Engineer: The target is a GIY-YIG nuclease family protein from the Terrabacteria group.

Target sequence: MDQDLHGLEATNKVDWVALAHGGGYLKVGIAQTLEWDGSDRTLGLLQAKWSTCLAFAAGGELRKLYPDHAALPWKIVLSCQSEPDERTKEFVRRAAETTRQEGGDFIIERQWEAG

Starting nanobody, numbered sequentially: QVQLVESGGGSAQPGGSLRLSCAVSGSSSFILAVGWFRQAPGKQRELVARIRVIRKTINYADSVKGRFTISRDNGWNTVYLQSNSLKPEDSAVYYCNVRAFNPYPMSAYNYWGQGTQVTVSS

The two are predicted to dock like this:
Amino acid sequence: MDQDLHGLEATNKVDWVALAHGGGYLKVGIAQTLEWDGSDRTLGLLQAKWSTCLAFAAGGELRKLYPDHAALPWKIVLSCQSEPDERTKEFVRRAAETTRQEGGDFIIERQWEAG
Amino acid sequence: QVQLVESGGGSAQPGGSLRLSCAVSGSSSFILAVGWFRQAPGKQRELVARIRVIRKTINYADSVKGRFTISRDNGWNTVYLQSNSLKPEDSAVYYCNVRAFNPYPMSAYNYWGQGTQVTVSS
């Protein structure tokens, strides 16, 4: 198992921040380090990680660390190398509604194998 | 499930004070906002005060600004409304409200207490 201190197991950390291709928004990234098994444990980790990213992006820390981009929109990005299970997709859909109410968005990105 | 129990309501004279408390239980939810609403007979429920937890902002209805203060304990187990300089127009049932994201089913919900009556004599 990948035990990198980033990813879903590191629920108190943001994994990465990047400017989207084209420069239109900031990505606040969640790296996939676990298999998608649809378990209560994995979804609990994802929810905790999402809440950490949301507090970082909406709570002001993102703008403090990246002041030159403070006016840009932001999105939390779940970076997936494979298609998530249906429970995970539903979580992202529902959490995205909440994320939009806090001024951003939450999306799934396929990294490769999608095309 | 988040469960809310209000207390501290009652009768007051004009210019008096009441402190409302809301006990919040049913942990494991991600709390997004806490607040107080009120409803007078024949009127729609209206916002009194709200804390947005992530943005760290507090909003008050214009009618209560400077007189009412919303607060909470460090653990978000109790939400308070300190209601000073009470007026007869403040008479209403006061409801605690919590908006929280639940993991099962996955959604943000608004939770309401049963309400506590505040009556300010004219």

Analyst: All structures and binding changes here are computed predictions, not laboratory observations.

Engineer: The first mutant is P103F/M106F, in the nanobody's CDR3. P103 only grazes target Q47, while M106 rests against target L43 and F91. What happens?

Analyst: It is predicted to boost binding and becomes the working design. F103 covers target D40, L43, G44 and Q47, and F106 adds E90 and R94. The rings probably bury more helical surface, though neither can be credited alone.

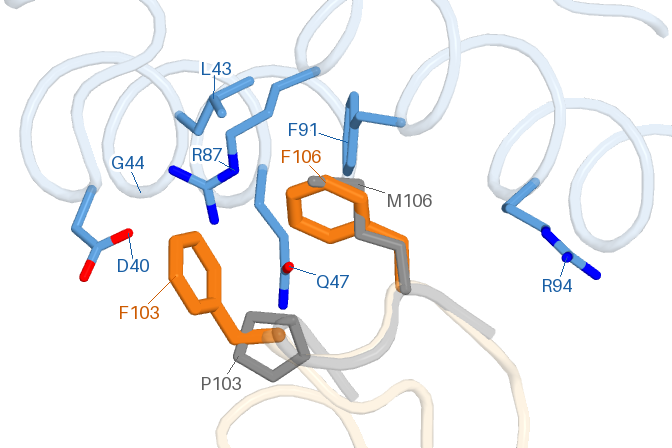
P103F/M106F near target L43, Q47 and F91, with old side chains gray, new ones orange and target residues blue. In every panel, a dashed line is a polar contact in that particular model; the discussion ignores those that don't recur across predictions.

Engineer: Next is I54L/R55Y/F101V/F103L. In CDR2, I54 meets target L54, A55, A58 and E102, and R55 meets E102. F101 sits among target Q47, W50, F91, R94 and A95, and F103 covers its new patch.

Analyst: This scores far below the working design. No reliable pose emerges, so contacts cannot identify a culprit.

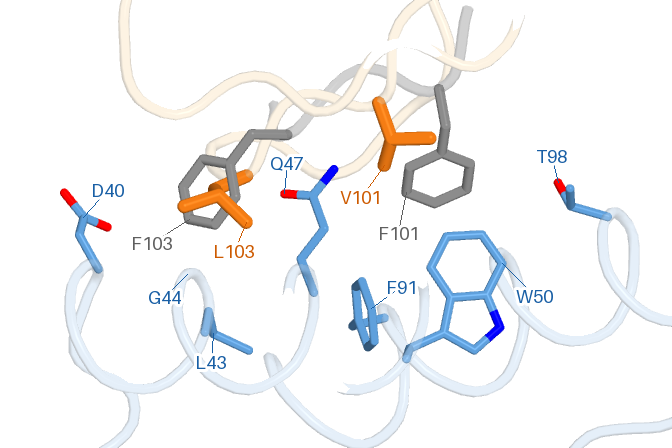
F101V/F103L near target Q47, W50 and F91.

Engineer: And R55Y alone, replacing the arginine beside target E102?

Analyst: Predicted binding diminishes sharply. Tyrosine touches target A58 and E102 and hydrogen-bonds to E102's backbone, but a bulky neutral ring may be a poor partner for that acidic side chain.

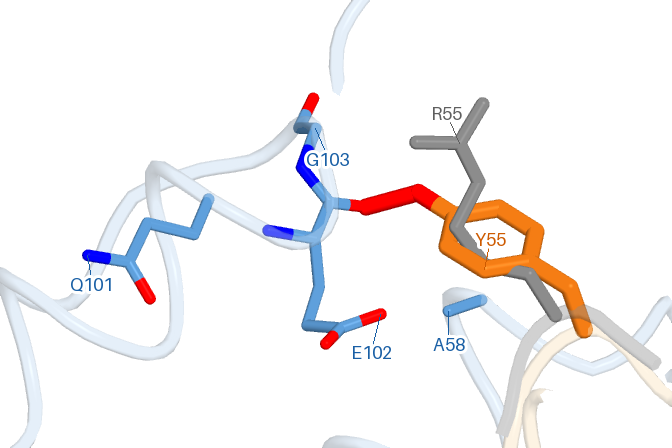
R55Y beside target A58 and E102.

Engineer: What about I54R/R55G/F101L/F103Y, changing the CDR2 pair at target E102 and both rings at target Q47?

Analyst: It scores far lower, with no dependable placement. Disturbing both patches may be too much, but the edits cannot be separated.

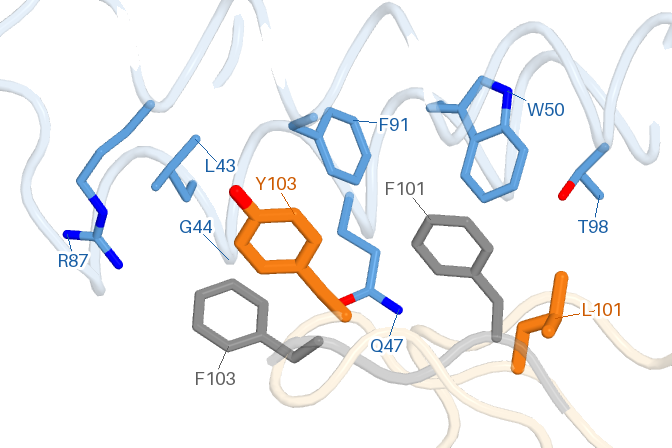
F101L/F103Y near target Q47, W50 and F91.

Engineer: K56R changes a CDR2 lysine that just brushes target G59.

Analyst: Predicted binding is essentially unchanged, so K56 stays. Arginine makes the same faint contact, as might be expected when charge is preserved at the rim. Binder R55 also forms a salt bridge with target E102.

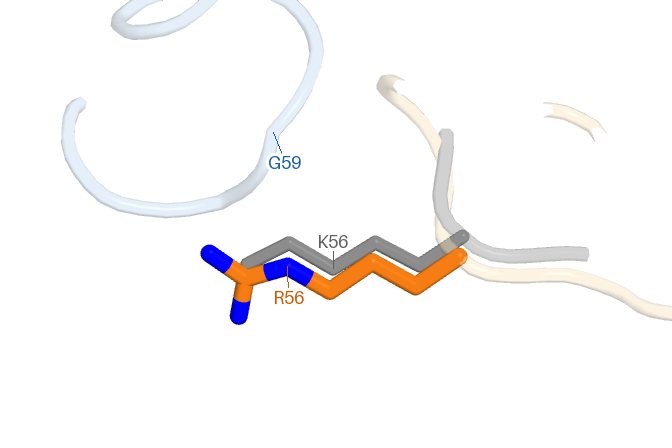
K56R beside target G59.

Engineer: How does F101A fare, given that the ring contacts target Q47, W50, F91, R94 and A95?

Analyst: This edit is predicted to diminish binding greatly, and no credible pose remains. A methyl group probably leaves too much of that largely hydrophobic site empty.

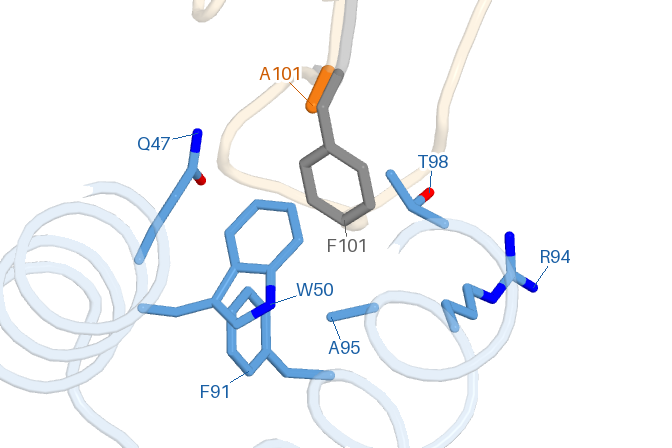
F101A among target W50, F91 and A95.

Engineer: Consider S29D/L32D/F101P/F103S. In CDR1, S29 skims target Q47 and L32 leans on target T98, while the two rings lie around target W50 and L43.

Analyst: The mutant scores far below the working design and cannot be placed with confidence. Losing hydrophobic side chains in both loops is a plausible cause.

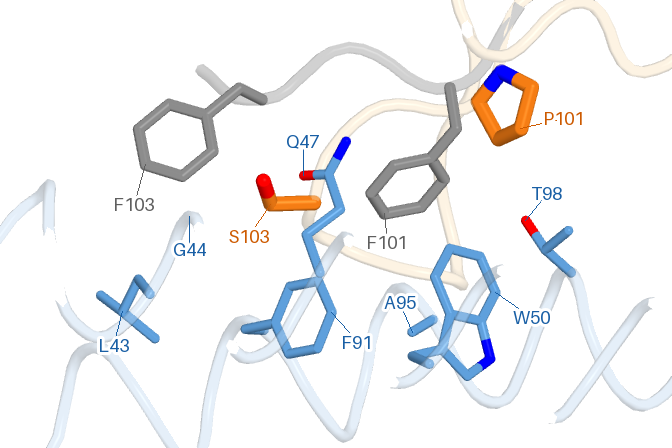
F101P/F103S overlaid on the earlier design's pose, near target L43, W50 and F91.

Engineer: Then F30E/F101L? F30, in CDR1, lies against target W50, S51 and L54, sharing W50 with F101.

Analyst: It is predicted to diminish binding. E30 hydrogen-bonds to target S51, L101 retains only W50, and binder L32 loses target T98. New polar contacts, including binder R99 to target Q101, apparently fail to repay the lost packing.

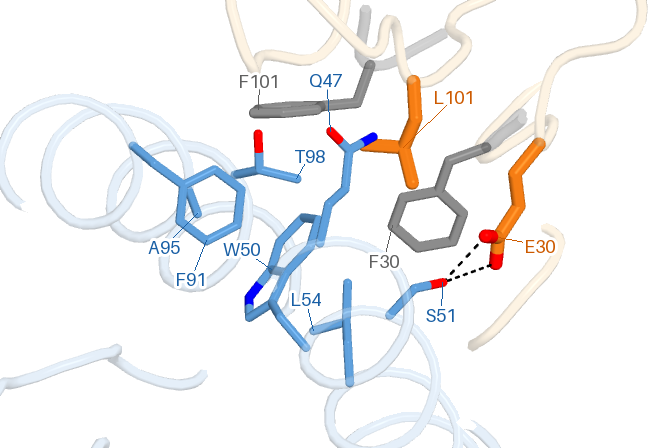
F30E/F101L around target W50, S51 and L54.

Engineer: Take R55Y/F101M/Y104D/F106I. R55 and F101 meet target E102 and the W50 site, Y104 grazes target R87, and F106 contacts target L43, E90, F91 and R94.

Analyst: It scores far lower, with no trustworthy pose. R55Y is costly alone, so this says little about the others.

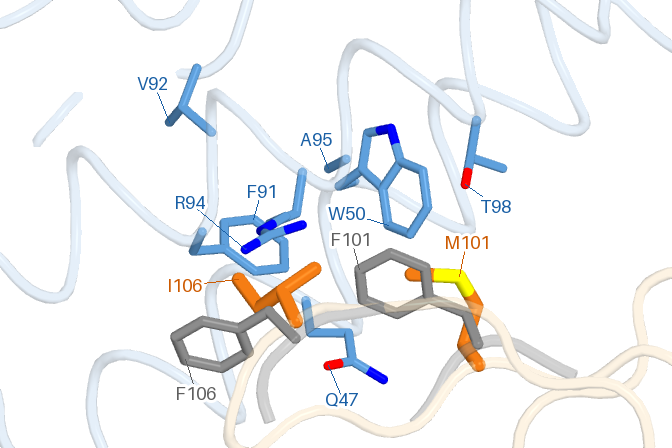
F101M/F106I overlaid on the earlier design's pose, near target W50, F91 and R94.

Engineer: What does F30I/F101V do to the two rings flanking target W50?

Analyst: It scores about level and is not kept. I30 contacts target Q47, W50 and S51, while V101 touches the target only lightly. Hydrogen bonds appear from binder R99 to target Q101 and from binder N102's backbone to target Q47. These or I30 may compensate, so the ring at 101 is not indispensable in every setting.

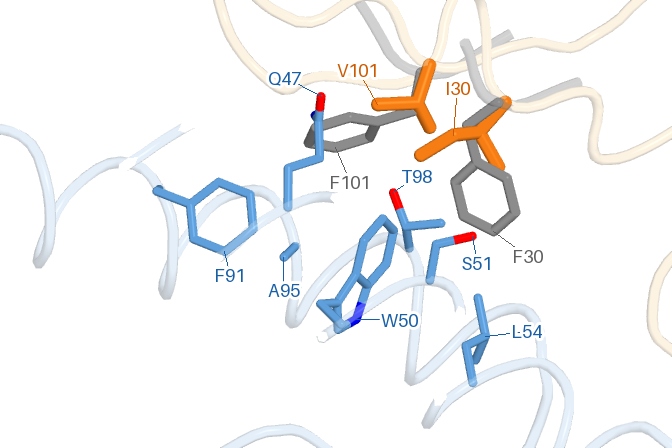
F30I/F101V around target Q47, W50 and S51.

Engineer: Now L32N/R55K/K56A/N102Q. L32 and R55 contact target T98 and E102, while K56 and N102 brush target G59 and Q47.

Analyst: Predicted binding diminishes steeply. Without a settled pose, the cause stays unclear.

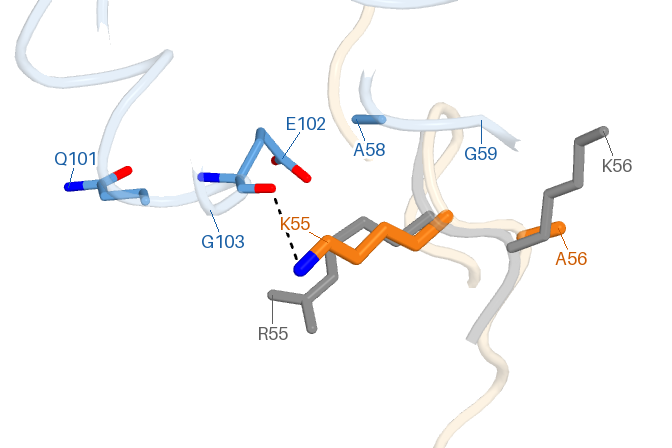
R55K/K56A near target G59 and E102.

Engineer: How about Y104S/F106L? Y104 skims target R87, and F106 spans target L43, E90, F91 and R94.

Analyst: That pair scores below the working design, despite added polar contacts elsewhere. S104 remains peripheral and L106 misses target L43. Reduced coverage may be responsible, though neither edit is isolated.

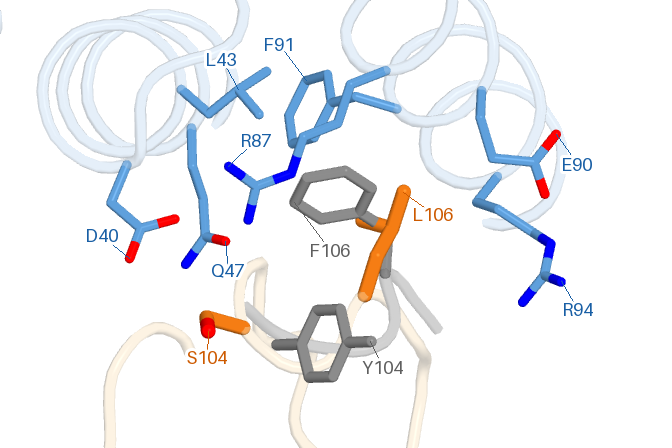
Y104S/F106L near target L43, R87 and F91.

Engineer: S28D/F30V is in CDR1. S28 has no persistent contact, and F30 meets target W50, S51 and L54.

Analyst: It is predicted to boost binding, and both edits join the working design. D28 lightly touches target Q47, and V30 sits against Q47 and S51. Binder R99 bonds to target Q101 and F106 reaches target R87, while I54 loses target A55 and A58. The nanobody may be settling slightly differently.

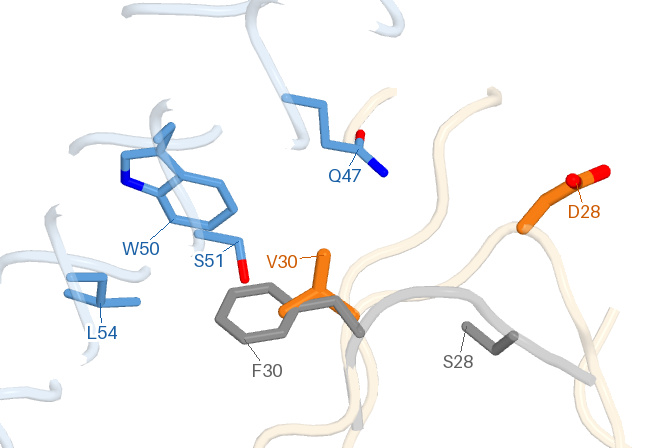
S28D/F30V near target Q47, W50 and S51.

Engineer: And R52N, where the CDR2 arginine makes only glancing contact with target Q101?

Analyst: This scores above the working design and is carried forward. N52 hydrogen-bonds to target E102. The short amide seems better placed to reach that glutamate than the long arginine, despite lacking its charge.

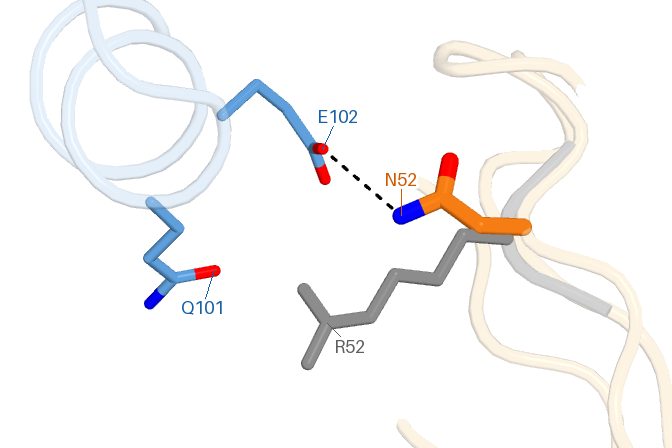
R52N beside target Q101 and E102.

Engineer: Next comes F106Q/S107M. F106 now contacts target L43, R87, E90, F91 and R94, with a backbone hydrogen bond to R94. S107 just brushes R94.

Analyst: The pair is predicted to diminish binding. M107 rests on target R94, but Q106 holds no lasting contact, and binder F103 loses packing against target D40, G44 and Q47. Polar glutamine probably suits the surface around target F91 poorly.

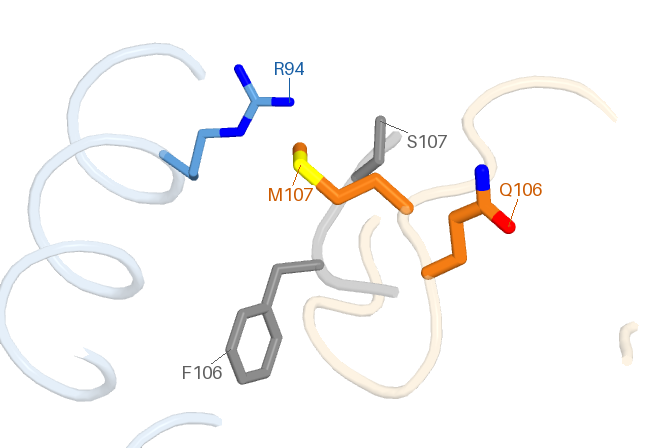
F106Q/S107M beside target R94, with the old binder overlaid on the new pose.

Engineer: What of R55Q/Y104L/P105T/F106M? R55 salt-bridges target E102 and bonds to Q101's backbone. Y104 grazes target R87, P105 makes no regular contact, and F106 occupies the site by target F91.

Analyst: It scores higher and becomes the working design. Q55 hydrogen-bonds to both the backbone and side chain of target E102. M106, the original residue, keeps all of F106's contacts except target L43, while L104 and T105 touch little or nothing. Binder F103 gains target F91 and a backbone bond to Q47. Credit cannot be divided, but the salt bridge appears replaceable here.

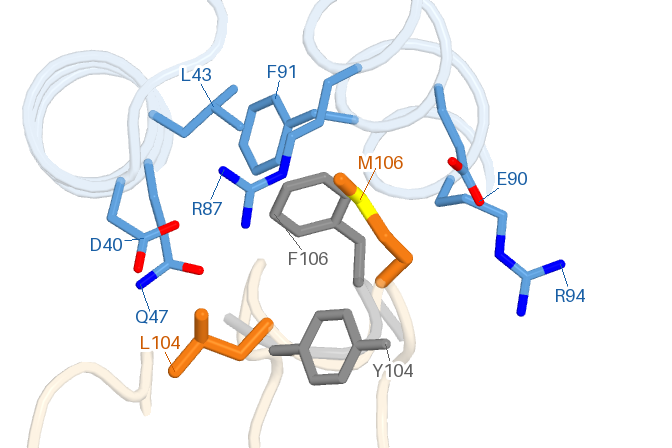
Y104L/F106M near target R87, F91 and R94.

Engineer: Then D28N/F101Y? D28 now makes a backbone hydrogen bond to target Q47, and F101 contacts target W50, F91, R94 and A95.

Analyst: Those edits are predicted to diminish binding severely. N28 disengages, Y101 keeps only target W50 and F91, and binder V30 loses target Q47 and W50. The added hydroxyl may fit badly, or the lost charge may matter.

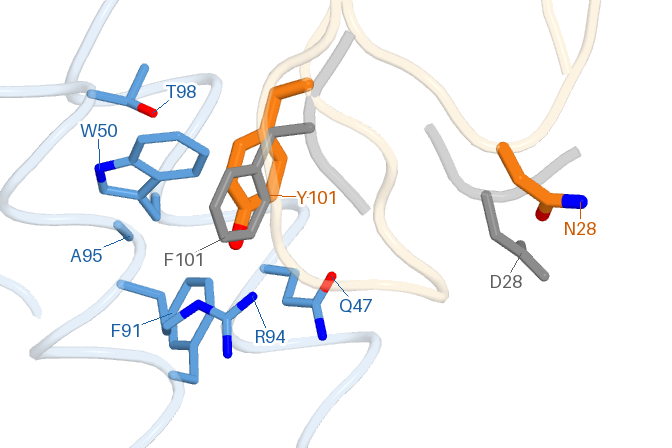
D28N/F101Y near target Q47, W50 and F91.

Engineer: What about F103V? The ring covers target D40, L43, G44, Q47 and F91, and its backbone bonds to Q47.

Analyst: It scores below the working design. Valine keeps the bond and most contacts but loses target D40 and G44, suggesting that reach matters. Glycine's lack of a side chain leaves room for a ring to lie against the helix.

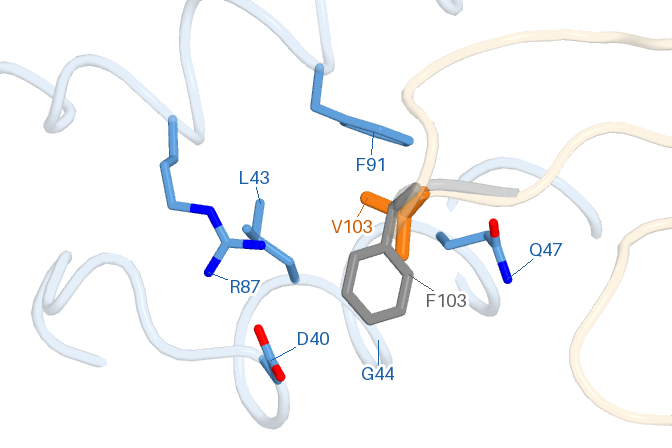
F103V near target D40, L43 and G44.

Engineer: And F103Y, on that same patch from target D40 to Q47?

Analyst: Predicted binding holds about steady, so F103 stays. Tyrosine preserves the contacts and adds a hydrogen bond to target D40's backbone, whose benefit may be offset by stripping water from the hydroxyl.

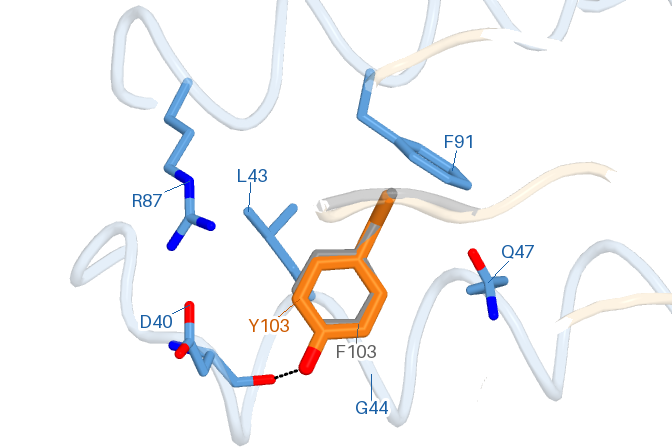
F103Y near target D40, G44 and Q47.

Engineer: Which design comes out best overall?

Analyst: The one carrying S28D/F30V/R52N/R55Q/P103F/Y104L/P105T, with M106 restored. It scores far above the starting nanobody, and its modelled interface is confident.

Final sequence: QVQLVESGGGSAQPGGSLRLSCAVSGSDSVILAVGWFRQAPGKQRELVARINVIQKTINYADSVKGRFTISRDNGWNTVYLQSNSLKPEDSAVYYCNVRAFNFLTMSAYNYWGQGTQVTVSS

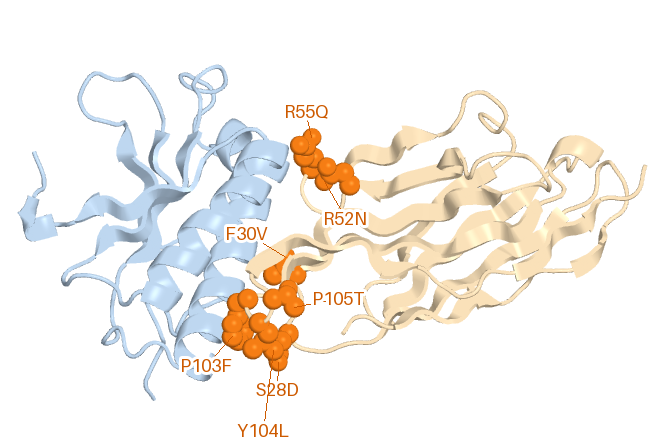
The final complex, with the target pale blue, the binder pale orange and side chains that differ from the start as orange spheres.

Engineer: So what does this target want from a binder?

Analyst: The predictions favor hydrophobic CDR3 side chains against its helices: phenylalanine at binder 101 by target W50 and F91, phenylalanine or tyrosine at 103 over target D40 through Q47, and methionine or phenylalanine at 106 by target F91 and R94.

In CDR1, they favor D28 together with a compact hydrophobic residue at 30 near target Q47. Around target Q101 and E102, they favor hydrogen-bond donors: binder N52, Q55 and R99. Binder L32 and I54 retain their packing, though neither is changed alone.

The predictions argue against alanine at binder 101, valine at 103 and tyrosine at 55. With less certainty, since the edits come in groups, they also discourage polar replacements at 30 and 106 and the D28N/F101Y pair.